A helical minibinder meets a thioredoxin

The starting design is a 64-residue minibinder that lays two helices against a thioredoxin from Bacteroidota. All structures and binding effects here come from generating and evaluating models, not from measurement.

Target sequence: MKTKNLLSIALITLIVISCSNKEQTANNETKSNAIEINVDDASVTNVYYFHGKHRCKTCIAVSDLAKKTIEEHYADNNKVKFVEIDTSDKQFADLVDKYEVSWNALIITKGTKHIDITEQAFANAVNRPEELVKLLKDEVNKNL

Starting binder: DEERKEIIEKMIDIIDEIMYIIFQILDRLRQQPPSEEVERFRRILRRILKFLMRIRKILEELLQ

Computed backbone of the complex, before any changes:
Amino acid sequence: MKTKNLLSIALITLIVISCSNKEQTANNETKSNAIEINVDDASVTNVYYFHGKHRCKTCIAVSDLAKKTIEEHYADNNKVKFVEIDTSDKQFADLVDKYEVSWNALIITKGTKHIDITEQAFANAVNRPEELVKLLKDEVNKNL
Amino acid sequence: DEERKEIIEKMIDIIDEIMYIIFQILDRLRQQPPSEEVERFRRILRRILKFLMRIRKILEELLQ
Repeated sequence: MKTKNLLSIALITLIVISCSNKEQTANNETKSNAIEINVDDASVTNVYYFHGKHRCKTCIAVSDLAKKTIEEHYADNNKVKFVEIDTSDKQFADLVDKYEVSWNALIITKGTKHIDITEQAFANAVNRPEELVKLLKDEVNKNL
Repeated sequence: DEERKEIIEKMIDIIDEIMYIIFQILDRLRQQPPSEEVERFRRILRRILKFLMRIRKILEELLQ
């Protein structure tokens, strides 16, 4: 039983590595979205997704799923925002430092409280996306 | 040059895939009953992640 689970993880990883070799640095970039960041507004729940300039498939899957979840389920609530943050952009250096982001992070925050769900996001975004959707909604709803 | 940059970017991609594997293992361990052995293994994996993140940061700086 334990050996089967480890072998399954290894097999999935090999497939992902093969697909990554075909990924080139596509230029889906320099779209400067004018994002209004409302860090000091204690009534706003922010879902921050931090990523670097170089992005893997799982990194993109997390952002796409988190953005879709917030836009579909909280579209009529202007107190819930999804904010994508490029950690190489110096205008976000204070936020990167505040949450001690060293790589990627998915963080849900309101006022002085936050929860870091990066581990679950990266574990589930590709293989069990409904679990990440549920987790996002559960944590956002706690702030409402 | 461009060849060095491509090699560094490929090294970063490999590190990201290894970290992805470690995140999947950590999530499986979170689902197990609490025990000192499980928590010790989670701490070891998080140390490995932290080391990989340091290497990744150095590689990104070489791209600058």

Along the binder's first helix, E9, I12, D13 and D16 meet a target loop carrying H54 and C56. Binder M19, Y20 and F23 cover a patch around target W103 and F122, and binder D27 pairs with target R128. From the second helix, M53 and R56 also reach target W103, while binder R30, R42 and R46 form salt bridges with E119 on a target helix.

What does K10H + M19W do? Both sit in the first helix, where K10 has no lasting target contact and M19 rests on target W103. The pair is predicted to be deleterious, so the start remains the working design. The candidate has no reliable pose to inspect, though tryptophan may be too bulky for a space that flexible methionine fills.

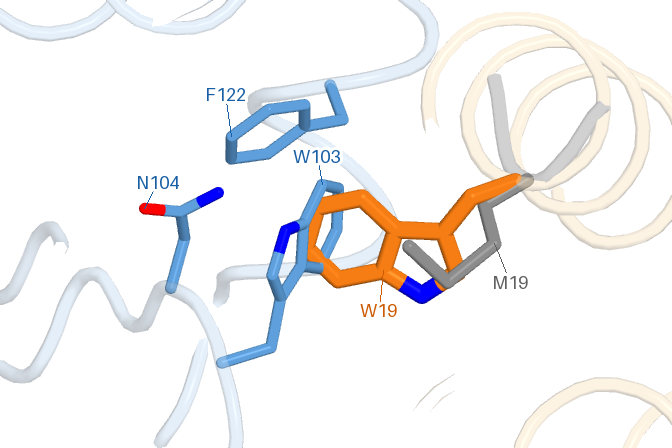
M19W laid onto the earlier pose near target W103, N104 and F122, with the old side chain gray, the new one orange and target residues blue. Dashes in these pictures mark polar contacts in a single prediction; the text counts only contacts that most of the models share.

How about Q31N + Q64D? Q31, in the first helix, grazes target R128, and Q64, at the binder's tail, has no regular partner. The result is predicted to be neutral, and neither change is kept. The pose shifts, with N31 out of steady contact and D64 just brushing target K53. Such marginal contacts probably count for little.

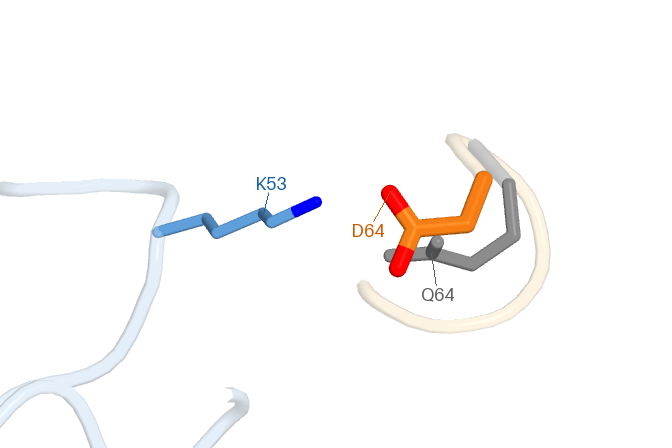
Q64D near target K53, with the old binder laid onto the new pose.

What happens with Y20T + D27I? In the first helix, Y20 lies against target T58 and F122, while D27 touches target A123 and pairs with R128. Computed binding is about the same, and the working design stands. In a shifted pose, T20 only skims the tyrosine's partners, I27 meets target E119 and Q120, and binder Q24 settles on target A123. The new packing may offset what is lost.

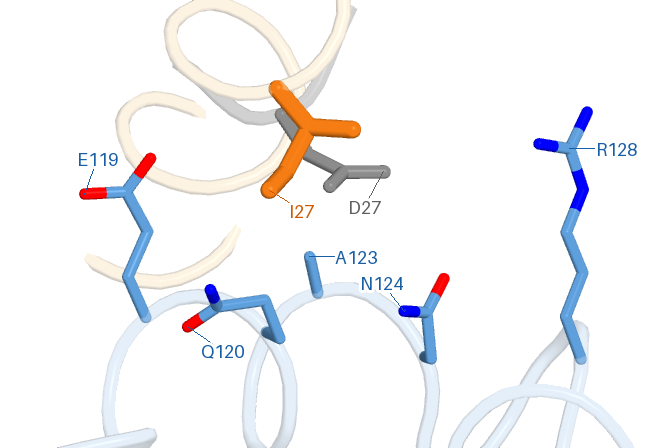
D27I among target E119, Q120, A123, N124 and R128.

Does E17D + K57N matter? Neither E17 in the first helix nor K57 in the second contacts the target consistently. Computed binding goes up, and this becomes the working design. D17 still has no steady partner, but N57 hydrogen bonds to the backbone of target S102, and binder Q24 touches target A123 and bonds to its backbone. Amide side chains suit exposed backbone groups, which may explain the gain, although neither change is tested alone.

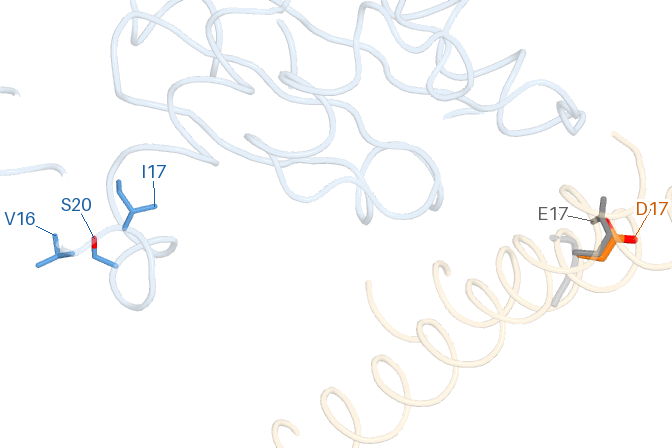
E17D with target V16, I17 and S20.

What comes of R30S + R42H? In the working design, first-helix R30 leans on target Q120 and second-helix R42 just reaches target E119. The changes are expected to hurt and are dropped. No dependable pose emerges. One possibility is that even loosely placed arginines supply useful positive charge near that acidic target residue.

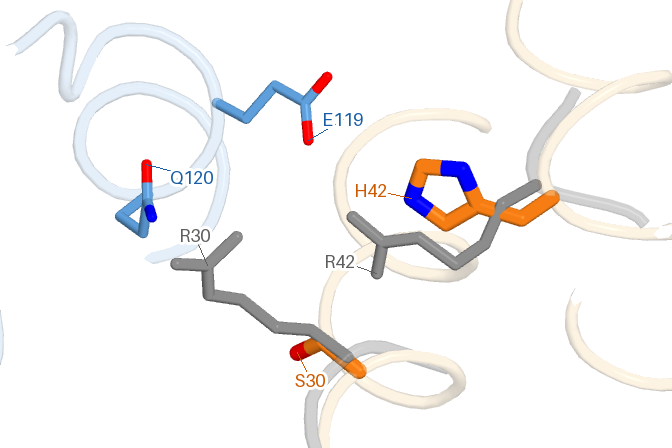
R30S and R42H near target E119 and Q120.

How does E9Y + F23V fare? On the first helix, E9 touches target H54, and F23 nestles among target W103, E119, F122 and A123. This candidate is a poorer predicted binder and is set aside. It cannot be placed with confidence. Valine would probably leave much of the phenylalanine's space empty, but the new tyrosine could also be responsible.

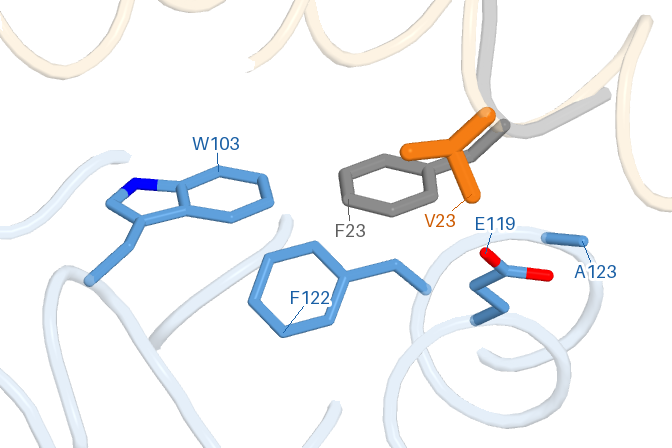
F23V among target W103, E119, F122 and A123.

What about R46H + E60S, both in the second helix? R46 forms a salt bridge with target E119, while E60 lies against target H54 and bonds to the backbone of target K53 and H54. Predicted binding holds level, so neither is adopted. H46 hydrogen bonds to target E119, and S60 hardly reaches target H54. Binder L26 and R30 gain contacts with target E119, while Q24 loses its packing on target A123. These exchanges may roughly cancel.

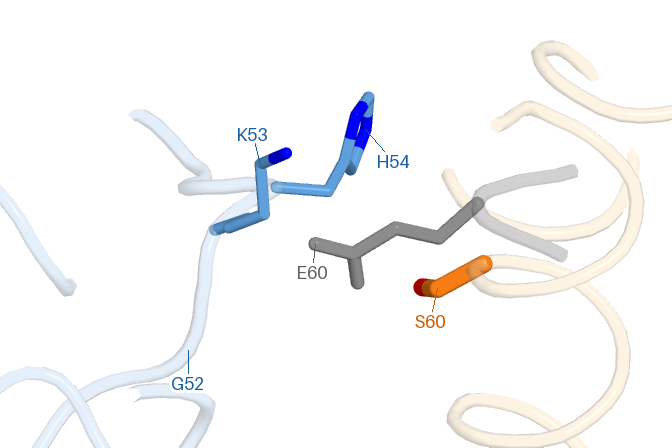
E60S beside target G52, K53 and H54.

Does reversing a charge with K10E have an effect? This first-helix lysine has no steady partner on the target. The change is predicted to be neutral and is not retained. The glutamate finds no partner either, as expected for a position away from the interface.

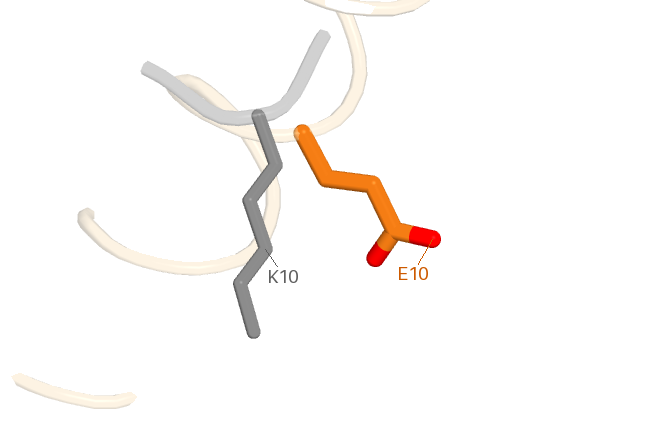
K10E, with no target residue close enough to draw.

Where does I12Y + R56F lead? First-helix I12 touches target H54, while second-helix R56 bonds to that histidine's backbone and lies on target W103. Computed binding is essentially unchanged, and the working design stays. The pose shifts, both new rings meet target H54, and F56 also contacts target W103. Binder L26 reaches target E119, and E60 rests against target K53. Added packing plausibly makes up for the missing hydrogen bond.

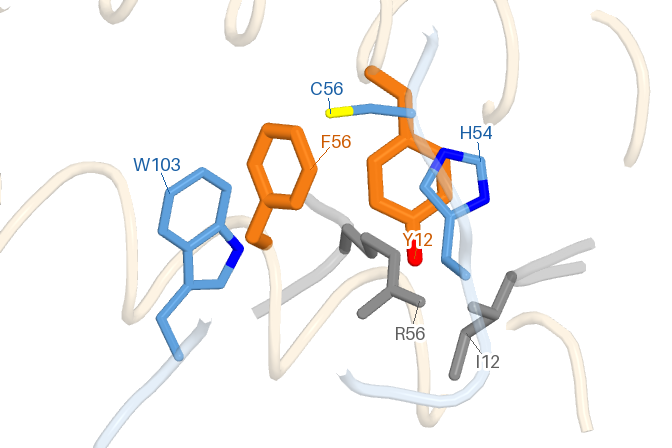
I12Y and R56F with target H54, C56 and W103.

What is the effect of I18E + D27N in the first helix? I18 has no regular target contact, and D27 sits against target A123. The pair is expected neither to help nor to hurt, and is left behind. E18 stays out of contact, N27 keeps the aspartate's partner, and binder R30 pairs with target E119 in a shifted pose. A negative charge at binder position 27 seems dispensable.

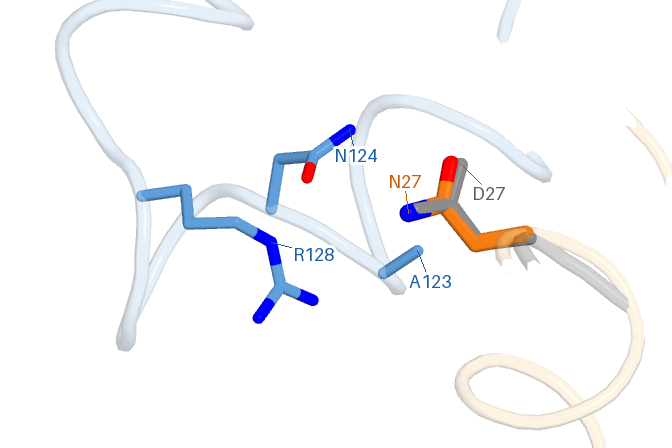
D27N near target A123, N124 and R128, with the old binder laid onto the new pose.

How does the interface take M19Y + R56K? M19 and R56 meet target W103 from different helices, and R56 also bonds to the backbone of target H54. Computed binding goes down, and both changes are discarded. There is no trustworthy pose. A ring at binder position 19 may again fit poorly, though lysine also lacks arginine's broad, flat hydrogen-bonding tip.

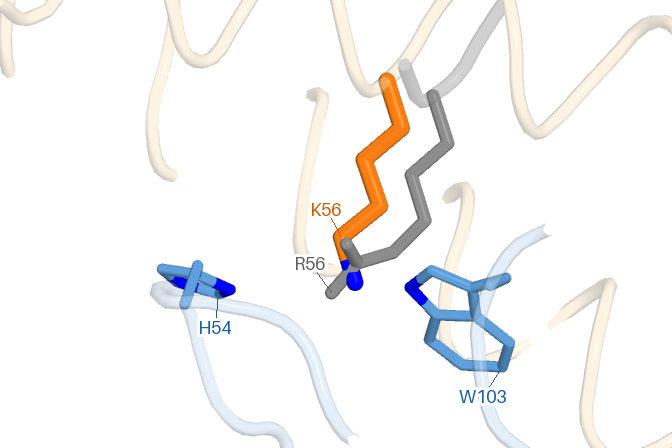
R56K beside target H54 and W103.

What follows from M19W + F23Y? These first-helix neighbors both touch target W103, and F23 also meets target E119, F122 and A123. The combination is predicted to be deleterious and is not kept. Both new rings still reach target W103, but Y23 no longer touches target A123. Binder I12 loses its contact with target H54, and E60 loses its bond to that residue's backbone. Extra bulk in the middle may disturb the fit farther along.

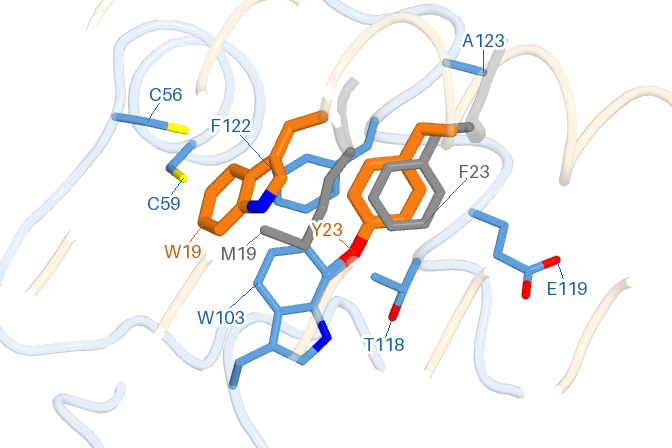
M19W and F23Y with target residues including W103, E119, F122 and A123.

What does E60V do alone? This second-helix glutamate rests on target H54 and bonds to the backbone of target K53 and H54. Computed binding goes up sharply, and V60 joins the working design. Valine gives up those bonds but still lies against the histidine, and the pose shifts so that binder E9 and R56 gain hydrogen bonds to it. A compact nonpolar group may cover the ring without the cost of burying a charge, whereas the earlier serine scarcely reaches it.

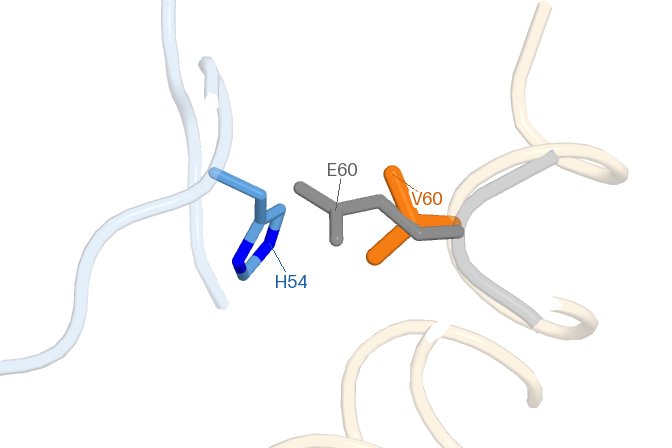
E60V beside target H54, with the old binder laid onto the new pose.

How does E9N + Y20S compare? In the first helix, E9 now both touches and hydrogen bonds to target H54, and Y20 bonds to target N127. The candidate is a poorer predicted binder and goes no further. N9 keeps only the hydrogen bond, S20 has no steady contact, and in the shifted pose binder Q24 loses its bond to the backbone of target A123. The shorter side chains probably lack reach, though their effects cannot be separated.

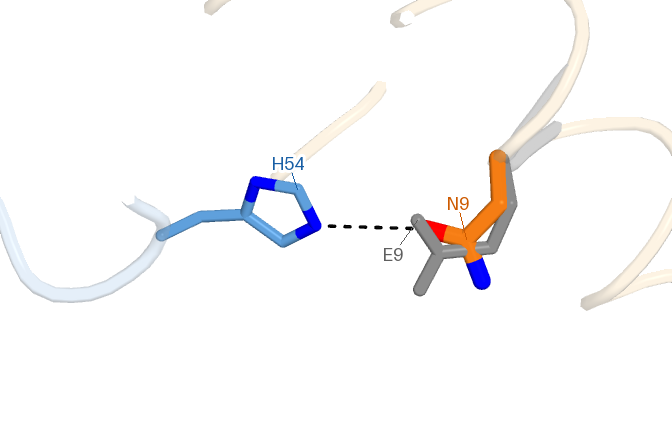
E9N beside target H54, with the old binder laid onto the new pose.

And what of D27W + E61R? First-helix D27 touches target A123 and pairs with target R128, while second-helix E61 has no lasting contact. The changes are predicted to be beneficial, and both are carried forward. W27 spreads across target Q120, A123, N124, R128 and E131, and binder R42 forms a salt bridge with target E119 as the pose shifts. R61 finds no steady partner. The broad ring's coverage is the likelier explanation, but a charge effect from E61R cannot be excluded.

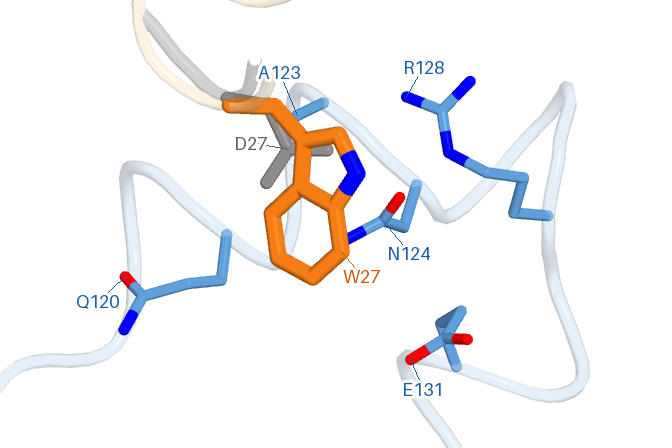
D27W among target Q120, A123, N124, R128 and E131.

What does K10E + N57R bring? K10 remains out of steady contact, while N57 bonds to the backbone of target S102. The outcome is predicted to be neutral, leaving the working design as it is. The pose shifts and R57 only grazes that serine. The asparagine's bond appears dispensable at this stage, and the contacts do not show what compensates.

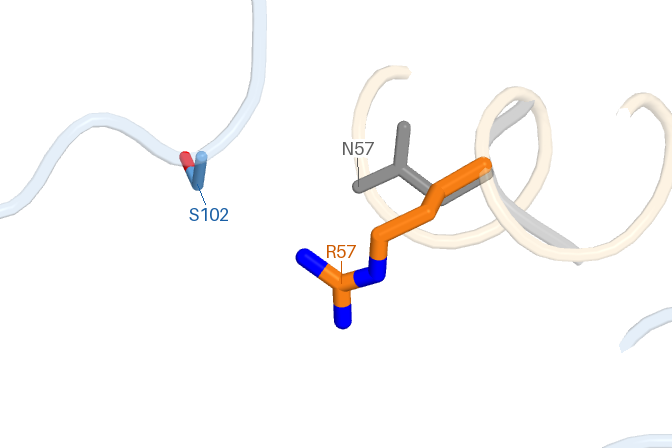
N57R near target S102, with the old binder laid onto the new pose.

How does D16A play out? This first-helix aspartate sits against target C56. The change is expected to hurt and is rejected. A16 has no steady contact, and binder I12 loses target H54, although R56 gains packing on target W103. Alanine generally favors helices, but here it seems too short to support the contact with this loop.

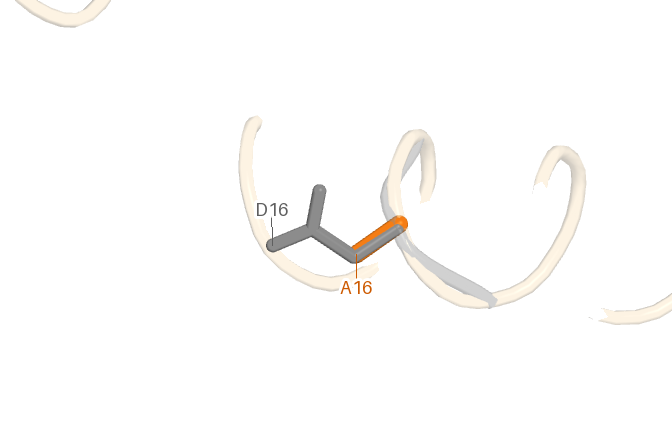
D16A, with the old binder laid onto the new pose and no target residue close enough to draw.

The best design overall carries E17D + D27W + K57N + E60V + E61R. It is a far better predicted binder than the start, and its interface is modelled with confidence.

Final binder: DEERKEIIEKMIDIIDDIMYIIFQILWRLRQQPPSEEVERFRRILRRILKFLMRIRNILVRLLQ

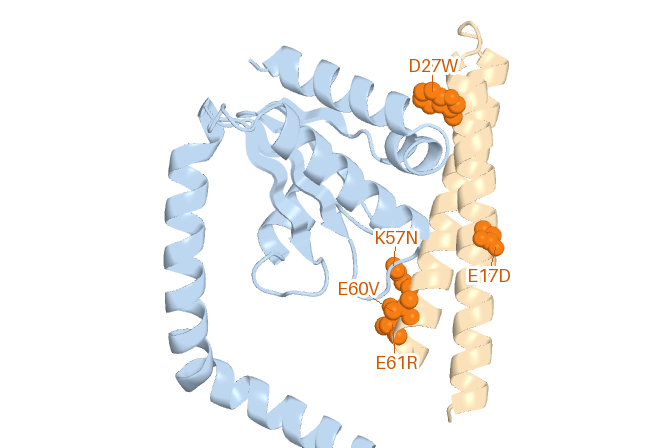
The whole final complex, with the target pale blue, the binder pale orange and side chains that differ from the start as orange spheres.

So what does this target want? Around target H54, the predictions favor a compact nonpolar side chain at binder position 60, the one gain traced to a single change. Binder E9 and R56 supply hydrogen bonds there and I12 adds packing, although aromatic residues at 12 and 56 are tolerated together. Beside target C56, aspartate is favored over alanine at binder position 16.

Around target W103, the favored arrangement keeps binder M19 and F23, alongside the untested M53. Near target A123, it offers a broad aromatic ring at binder position 27, with Q24 and Y20 making hydrogen bonds nearby. Binder R30, R42 and R46 complement target E119. Binder N57 bonds to the backbone of target S102, but appears replaceable.

The predictions argue against large rings at binder position 19, valine or tyrosine at 23, removing R30 and R42 together, and shortening E9 and Y20 together, though each warning rests on paired changes. Overall, they favor preserving the close fit in the middle of the interface while placing nonpolar side chains against the target at either end.